# Minibinder design against an oomycete tyrosine phosphatase domain protein

The target is a tyrosine specific protein phosphatases domain-containing protein from Oomycota, and the sequence used may be a single domain of it.

Target sequence: MIQRNCGVVFHVSLLYNLMLEHEQRRPWWSRIEPHLVLGALPLQAKDHLNLLVQREGVKAVVTMNQPEELLPNFLSTPVSPAEWANEHVAQCFGSTQDFASPALDTIEKCVLFLHDQVDVQQNTTYVHCKAGRGRSAVVVVAFLMQHRQMTLDEAFEAVATKRPHLCPLAANTEEGIARLG

The starting binder has 67 residues, with two main helices and loops at both ends.

Starting design: NDDDFEYKSEEMKRDVMELARIADEVNEKFMELLAKGYSRKEILKILAKEYADFFAQFFELYKKYNQ

The predicted pose of the binder on its target:
């Protein structure tokens, strides 16, 4: 028996966010820097793969979702790893339980990937989780601290200015990512 | 502390949590039918009938908290 790894509100929150995006109240993603985009779970029904690859120029993706969050559901089918690969998009997995902070070694792996894609190769890279406000935001904040020489507060504010309503960082996460910078 | 939700009140949180359990049930039924070989189109027709009350309640919640 496969147990649900999705958070308690995963499906209802996904439906709610789809309504907000449909009414143009909340964008699905936000551009943080010219080659760095932060956002929510890409969905087939919304044509997100095509929009991210063709319109936004995405060449790499960091996926923080658990594998179970990428399965088809009654609302849509999330963009699969095979679909990213078919578009020649490089993918890094930082699989982390919803509402959990990513482990420090996971953050370090994702930041290394981001630096290579964004700074070395100048590939536009999409970083996402379910909502693009928690797990994925941690990775982006850590990247800005390490590779833009920002303090934690500066990095958090830089992201929040472009994509509001970020989840607060847990104290042990703040301490951990400060050591990476 | 909800990753996706910005609760406007404790009432909203209770309304969302009640519907969240039902939404998970809808998805469990979706996965069950998918495993039995039904197409997405067939499943959505079944869910629209079986869980019509859920969808009605969801849209009422959405209207209530977004005007």

The site centres on a target helix carrying His11, Val12, Leu15, Tyr16, Met19 and Glu23, preceded by Val8 and Val9. On one side lies the target loop from Pro72 to Thr77, which includes Phe74. On the other is a more polar patch with Asp98, Phe99, Lys130, Arg133 and Arg135.

All structures and changes in binding described here come from computation, and none has been measured in the lab. Each round mutates the running best and is compared with it. Mutations always refer to the binder.

## Round 1: K49P+K63Y

Binder Lys49 and Lys63 both sit in helix 2, and neither makes steady contact with the target. The sequence containing K49P+K63Y is predicted to bind the target more tightly, and it becomes the running best.

Pro49 still makes no steady contact, and Tyr63 only grazes target Met19. More changes along helix 1, where binder Leu19, Ala23 and Leu34 now pack against target Val12, Phe74 and Pro72, respectively. Some contacts go, including the hydrogen bond from binder Asn27 to target His11. The helices may be settling into a better fit, but the mutated residues' own contacts do not explain the gain, and neither can be credited alone.

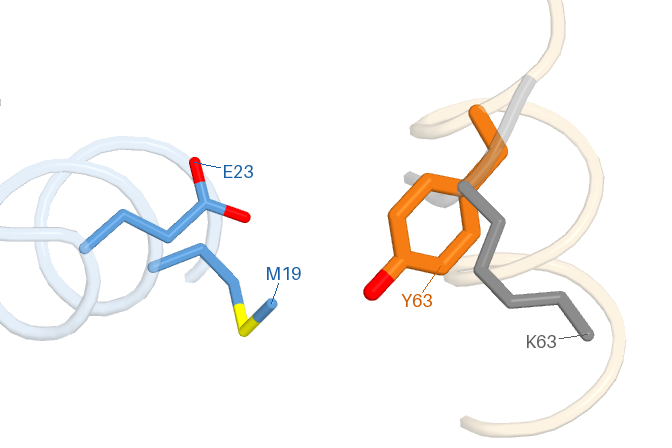
K63Y beside target Met19 and Glu23, with the old side chain in gray, the new one in orange and target residues in blue. The close-ups each come from a single predicted structure, whose polar contacts are dashed; a bond that most other predictions lack is treated as absent in the text.

## Round 2: F59M

Binder Phe59, in helix 2, packs against target Met19. Variant F59M is predicted to roughly preserve affinity, and the running best stays as it is.

Met59 packs against the same residue, so a flexible hydrophobic side chain seems to serve as well as a ring here. The salt bridge between binder Asp2 and target Arg135 disappears at no apparent cost.

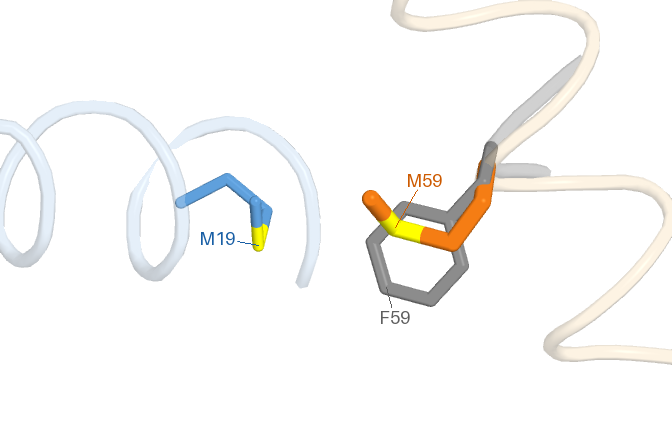
F59M beside target Met19.

## Round 3: D2Y+D3L

Both positions are in the binder's N-terminal loop. Asp2 forms a salt bridge with target Arg135, hydrogen bonds to the backbone of Lys130 and Arg135, packs on Cys129 and Lys130, and lies near the like charge of Asp98. Binder Asp3 rests on target Phe99. With D2Y+D3L, the binder is predicted to bind far more weakly than the running best.

Tyr2 hydrogen bonds to target Asp98 and packs on Asp98, Phe99, Lys130 and Ala131, while Leu3 hardly reaches Phe99. The pose shifts, and binder Asp4, Ala20 and Tyr62 lose contacts with target Asn17, Val9 and Leu20. Larger, uncharged side chains probably fit this basic patch less well, though the two mutations are not separated.

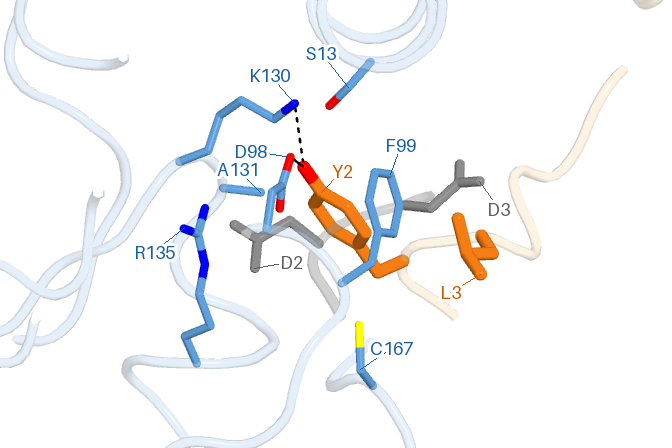
D2Y+D3L among target Asp98, Phe99, Lys130, Ala131 and Arg135.

## Round 4: N1D

Asn1, the binder's first residue, packs against target Phe99. Where N1D is made, predicted affinity stays about level, and the mutation is not carried forward.

Asp1 only brushes target Asp98 and Phe99. The chain end is probably free enough to accommodate a new charge.

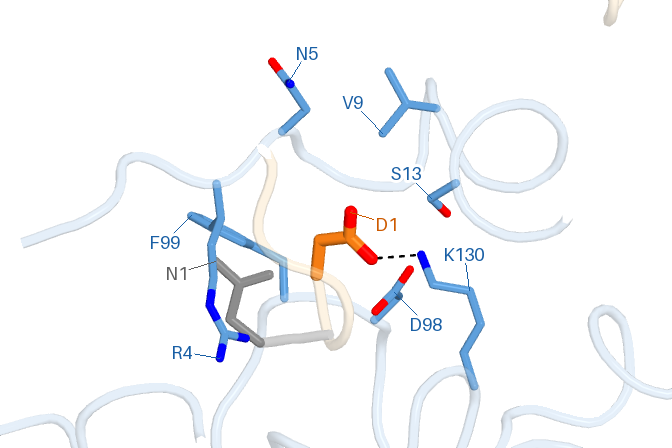
N1D near target Asp98, Phe99 and Lys130.

## Round 5: L19V+L34Y

In helix 1, binder Leu19 packs against target Val12, and binder Leu34 against target Pro72. The sequence containing L19V+L34Y is predicted to bind much more loosely.

No reliable pose emerges, so the new contacts are unknown. Valine is shorter and less suited to a helix than leucine, while tyrosine is bulkier and more polar. Either could disturb the fit of helix 1.

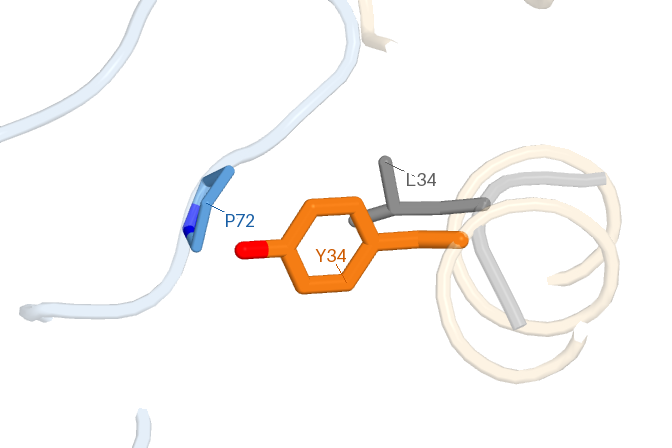
L34Y beside target Pro72.

## Round 6: D3S+L19R

Binder Asp3, in the N-terminal loop, touches target Phe99, and binder Leu19, in helix 1, touches target Val12. Variant D3S+L19R is predicted to lower affinity sharply.

Again the binder cannot be placed with confidence. Arginine would bring a long, charged side chain to a hydrophobic contact. This round and the previous one both replace Leu19, which suggests it matters, but each includes a second mutation.

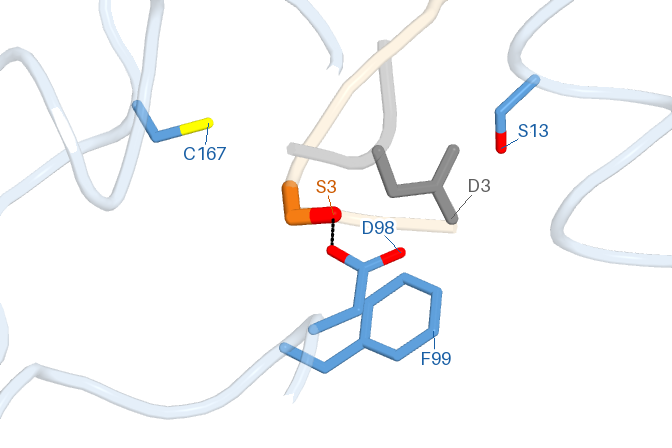
D3S near target Ser13, Asp98, Phe99 and Cys167.

## Round 7: F30M+F55L

Binder Phe30, in helix 1, covers target Pro72, Asn73 and Phe74. Binder Phe55, in helix 2, packs against target Leu15 and Leu75. With F30M+F55L, the modelled binding is far weaker than that of the running best.

Met30 keeps Asn73 and Phe74 but loses Pro72, and Leu55 makes only glancing contact with Leu15. Binder Leu34 also leaves target Pro72, and binder Arg40 loses its hydrogen bond to the target's Phe74 backbone and its packing on Ser76. Removing both rings seems to loosen the hold on this whole target loop, though the share of each is unknown.

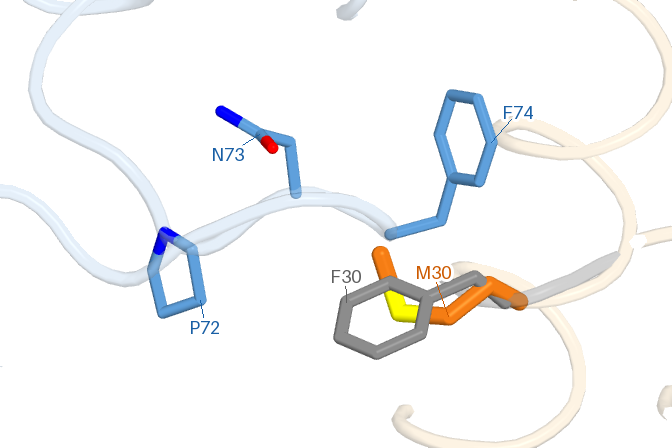
F30M beside target Pro72, Asn73 and Phe74.

## Round 8: N27D

Binder Asn27, in helix 1, packs among target His11, Asn73 and Phe74 and hydrogen bonds to the Phe74 backbone. Where N27D is made, predicted affinity falls steeply.

The variant has no dependable pose. Aspartate is almost the same shape as asparagine, so charge is the likely cause. A carboxylate is costly to strip of water, and this closely packed spot appears to offer little in return.

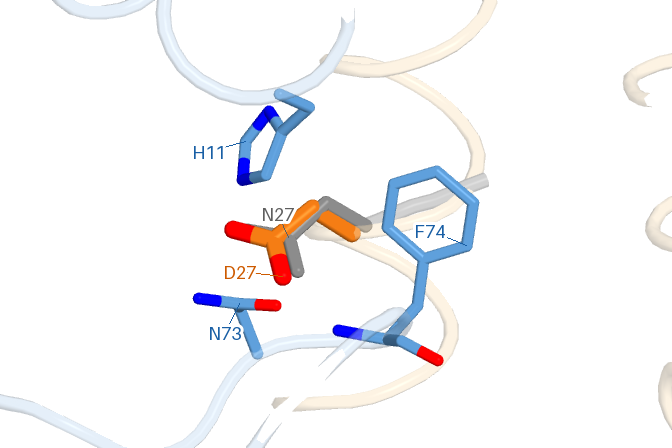
N27D overlaid on the running best's pose, with target His11, Asn73 and Phe74.

## Round 9: N1V+N66V

These positions lie at opposite ends of the binder. Asn1 packs against target Phe99, and Asn66 lightly touches target Tyr16, Leu20, Glu23 and Arg25. The sequence containing N1V+N66V is predicted to bind far less tightly.

Val1 still packs on Phe99, and Val66 packs on Tyr16. Binder Asp24 gains contact with target Val8, but binder Asp2 loses its salt bridge to target Arg135 and binder Phe58 loses target Val12. That salt bridge also vanishes harmlessly with F59M, and the contacts do not readily account for so large a drop.

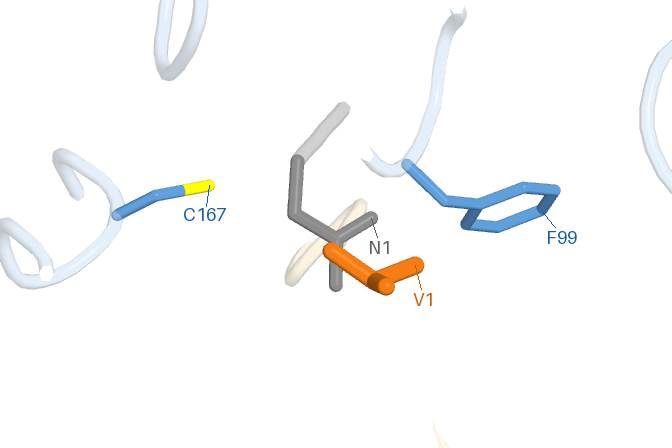
N1V near target Phe99 and Cys167.

## Round 10: D4P+F54L

Binder Asp4, in the N-terminal loop, forms salt bridges with target Arg26 and Arg133, hydrogen bonds to Asn17 and packs on Tyr16. Binder Phe54, in helix 2, packs against target Leu15 and Phe74. Variant D4P+F54L is predicted to be strongly affinity-lowering.

Pro4 packs on target Ser13 and Tyr16 but makes none of the polar interactions. Leu54 keeps Phe74 and loses Leu15. Binder Asn27, Phe30 and Phe58 also give up target Asn73, Pro72 and Val12. Both the lost charge pairing and the smaller hydrophobic side chain are plausible causes.

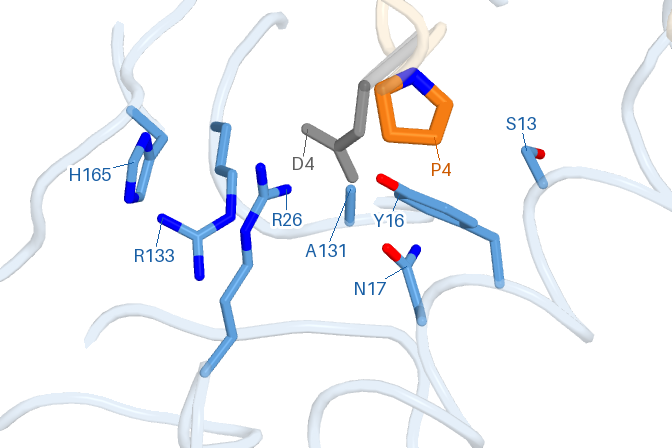
D4P among target Ser13, Tyr16, Asn17, Arg26 and Arg133.

## Round 11: D24N

Binder Asp24, in helix 1, has no steady target contact in the running best. With D24N, the binder is predicted to bind more strongly, and it becomes the new running best.

Asn24 hydrogen bonds to the backbone of target Val8, and binder Asn66 now packs on target Tyr16. An amide can donate a hydrogen bond to a backbone carbonyl, which a charged carboxylate cannot. That ability, along with the removal of a charge near the target's hydrophobic surface, probably explains the gain.

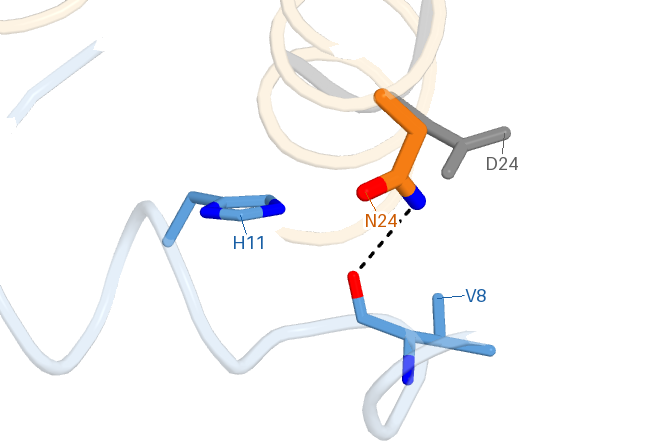
D24N beside target Val8 and His11.

## Round 12: N27E

Binder Asn27 still sits among target His11, Asn73 and Phe74, bonded to the Phe74 backbone. Where N27E is made, predicted affinity declines.

Glu27 retains these contacts, including the hydrogen bond, but binder Phe5 loses target Val9 and binder Phe30 loses target Pro72. As with aspartate, a negative charge seems poorly suited here. The longer side chain may have more freedom to place its carboxylate, which could explain the milder penalty.

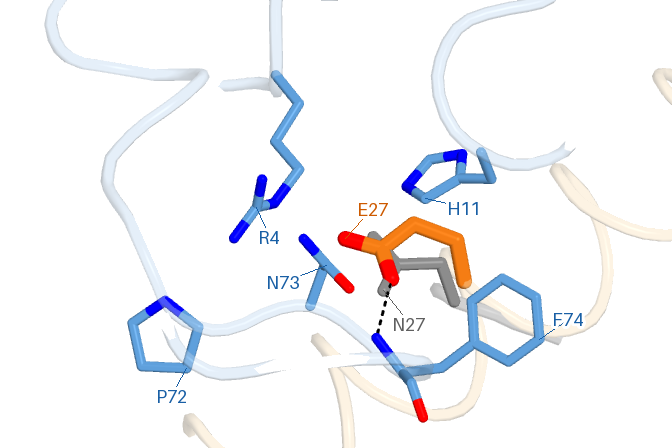
N27E among target His11, Pro72, Asn73 and Phe74.

## Round 13: D3S

In the running best, binder Asp3 lies in the N-terminal loop close to the like charge of target Asp98. The sequence containing D3S is predicted to bind about as tightly as before, and it is not adopted.

Ser3 packs against target Phe99, and relieving the charge proximity brings no clear benefit. This tolerance points to L19R as the likelier cause of the loss in round 6, although that round lacks D24N.

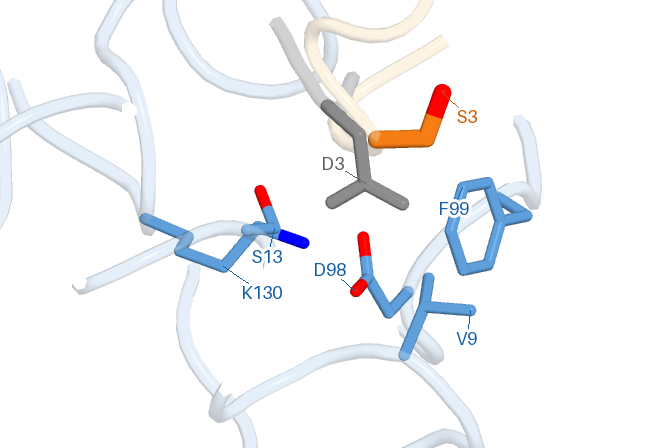
D3S near target Asp98, Phe99 and Lys130.

## Round 14: V26L+N27S

In helix 1, binder Val26 packs against target Phe74. Its neighbour Asn27 contacts target His11, Asn73 and Phe74 and hydrogen bonds to the Phe74 backbone. Variant V26L+N27S is predicted to lower affinity.

Leu26 and Ser27 both touch Phe74. Ser27 hydrogen bonds to His11 but loses Asn73 and the backbone bond. Serine is neutral but probably too short to do asparagine's job, though a contribution from Leu26 cannot be excluded.

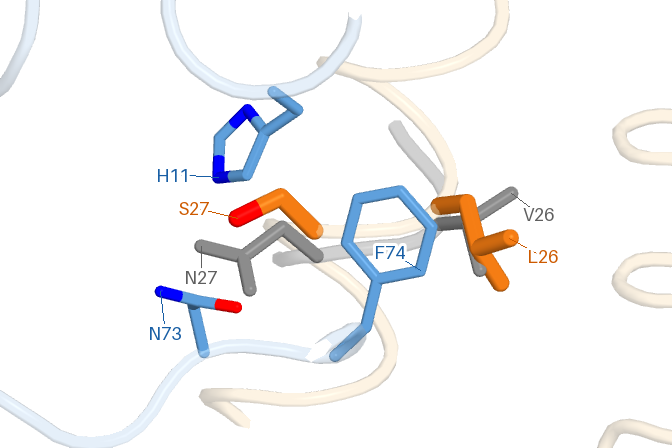
V26L+N27S beside target His11, Asn73 and Phe74.

## Round 15: F5L+F30Y

Binder Phe5, in the N-terminal loop, lies across target Val9, Val12, Ser13 and Tyr16. Binder Phe30, in helix 1, covers target Pro72, Asn73 and Phe74. With F5L+F30Y, the binder is expected to bind more weakly than the running best.

Leu5 keeps only Ser13, and Tyr30 loses Pro72, as Met30 does. Leucine seems too small to span the target helix, and the added hydroxyl may displace the ring at position 30. Either could account for the decline.

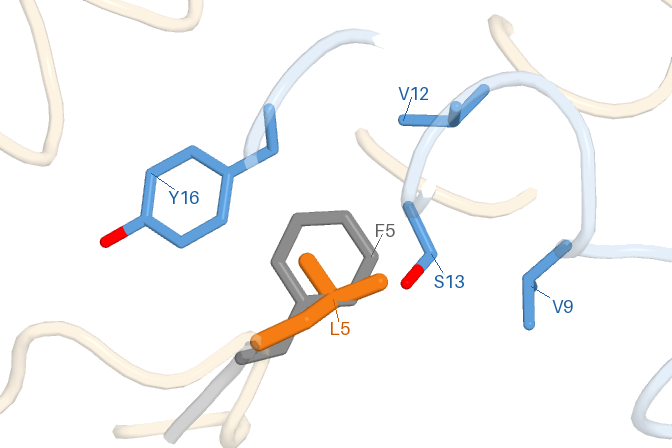
F5L beside target Val9, Val12, Ser13 and Tyr16.

## The final design: K49P+K63Y+D24N

The best design overall carries the mutations from rounds 1 and 11. It is predicted to bind far better than the starting design, and its interface is modelled with confidence.

Final sequence: NDDDFEYKSEEMKRDVMELARIANEVNEKFMELLAKGYSRKEILKILAPEYADFFAQFFELYYKYNQ

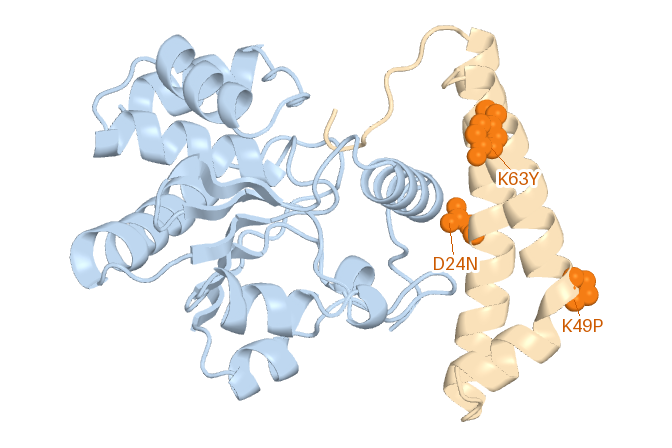
The final complex, with the target in pale blue, the binder in pale orange and the side chains that differ from the start as orange spheres.

## What this target wants from a binder

The predictions favor broad hydrophobic cover of the target helix and the Phe74 loop. Binder Phe5, Leu19 and Phe58 meet target Val12, binder Phe54 and Phe55 meet target Leu15, and binder Phe30 and Leu34 meet target Pro72. Variants that replace phenylalanine at 5, 30, 54 or 55, or leucine at 19 or 34, all fare worse, though always with two mutations at once. Position 59 accepts either phenylalanine or methionine against target Met19.

The clearest single-residue preferences are for neutral amides in helix 1. Asn24 reaches the target's Val8 backbone and Asn27 its Phe74 backbone, and both outperform aspartate. In the final model, binder Arg40 and Tyr51 also hydrogen bond to the Phe74 loop backbone, and binder Tyr62 to target Glu23, though none of these is varied.

At the N-terminus, the predictions tentatively favor keeping Asp2 and Asp4 opposite the target's arginines, while aspartate at position 1 and serine at position 3 are each tolerated. They argue against negative charge at 24 or 27, arginine at 19, smaller replacements for the central aromatic rings, and making both ends of the binder more hydrophobic together.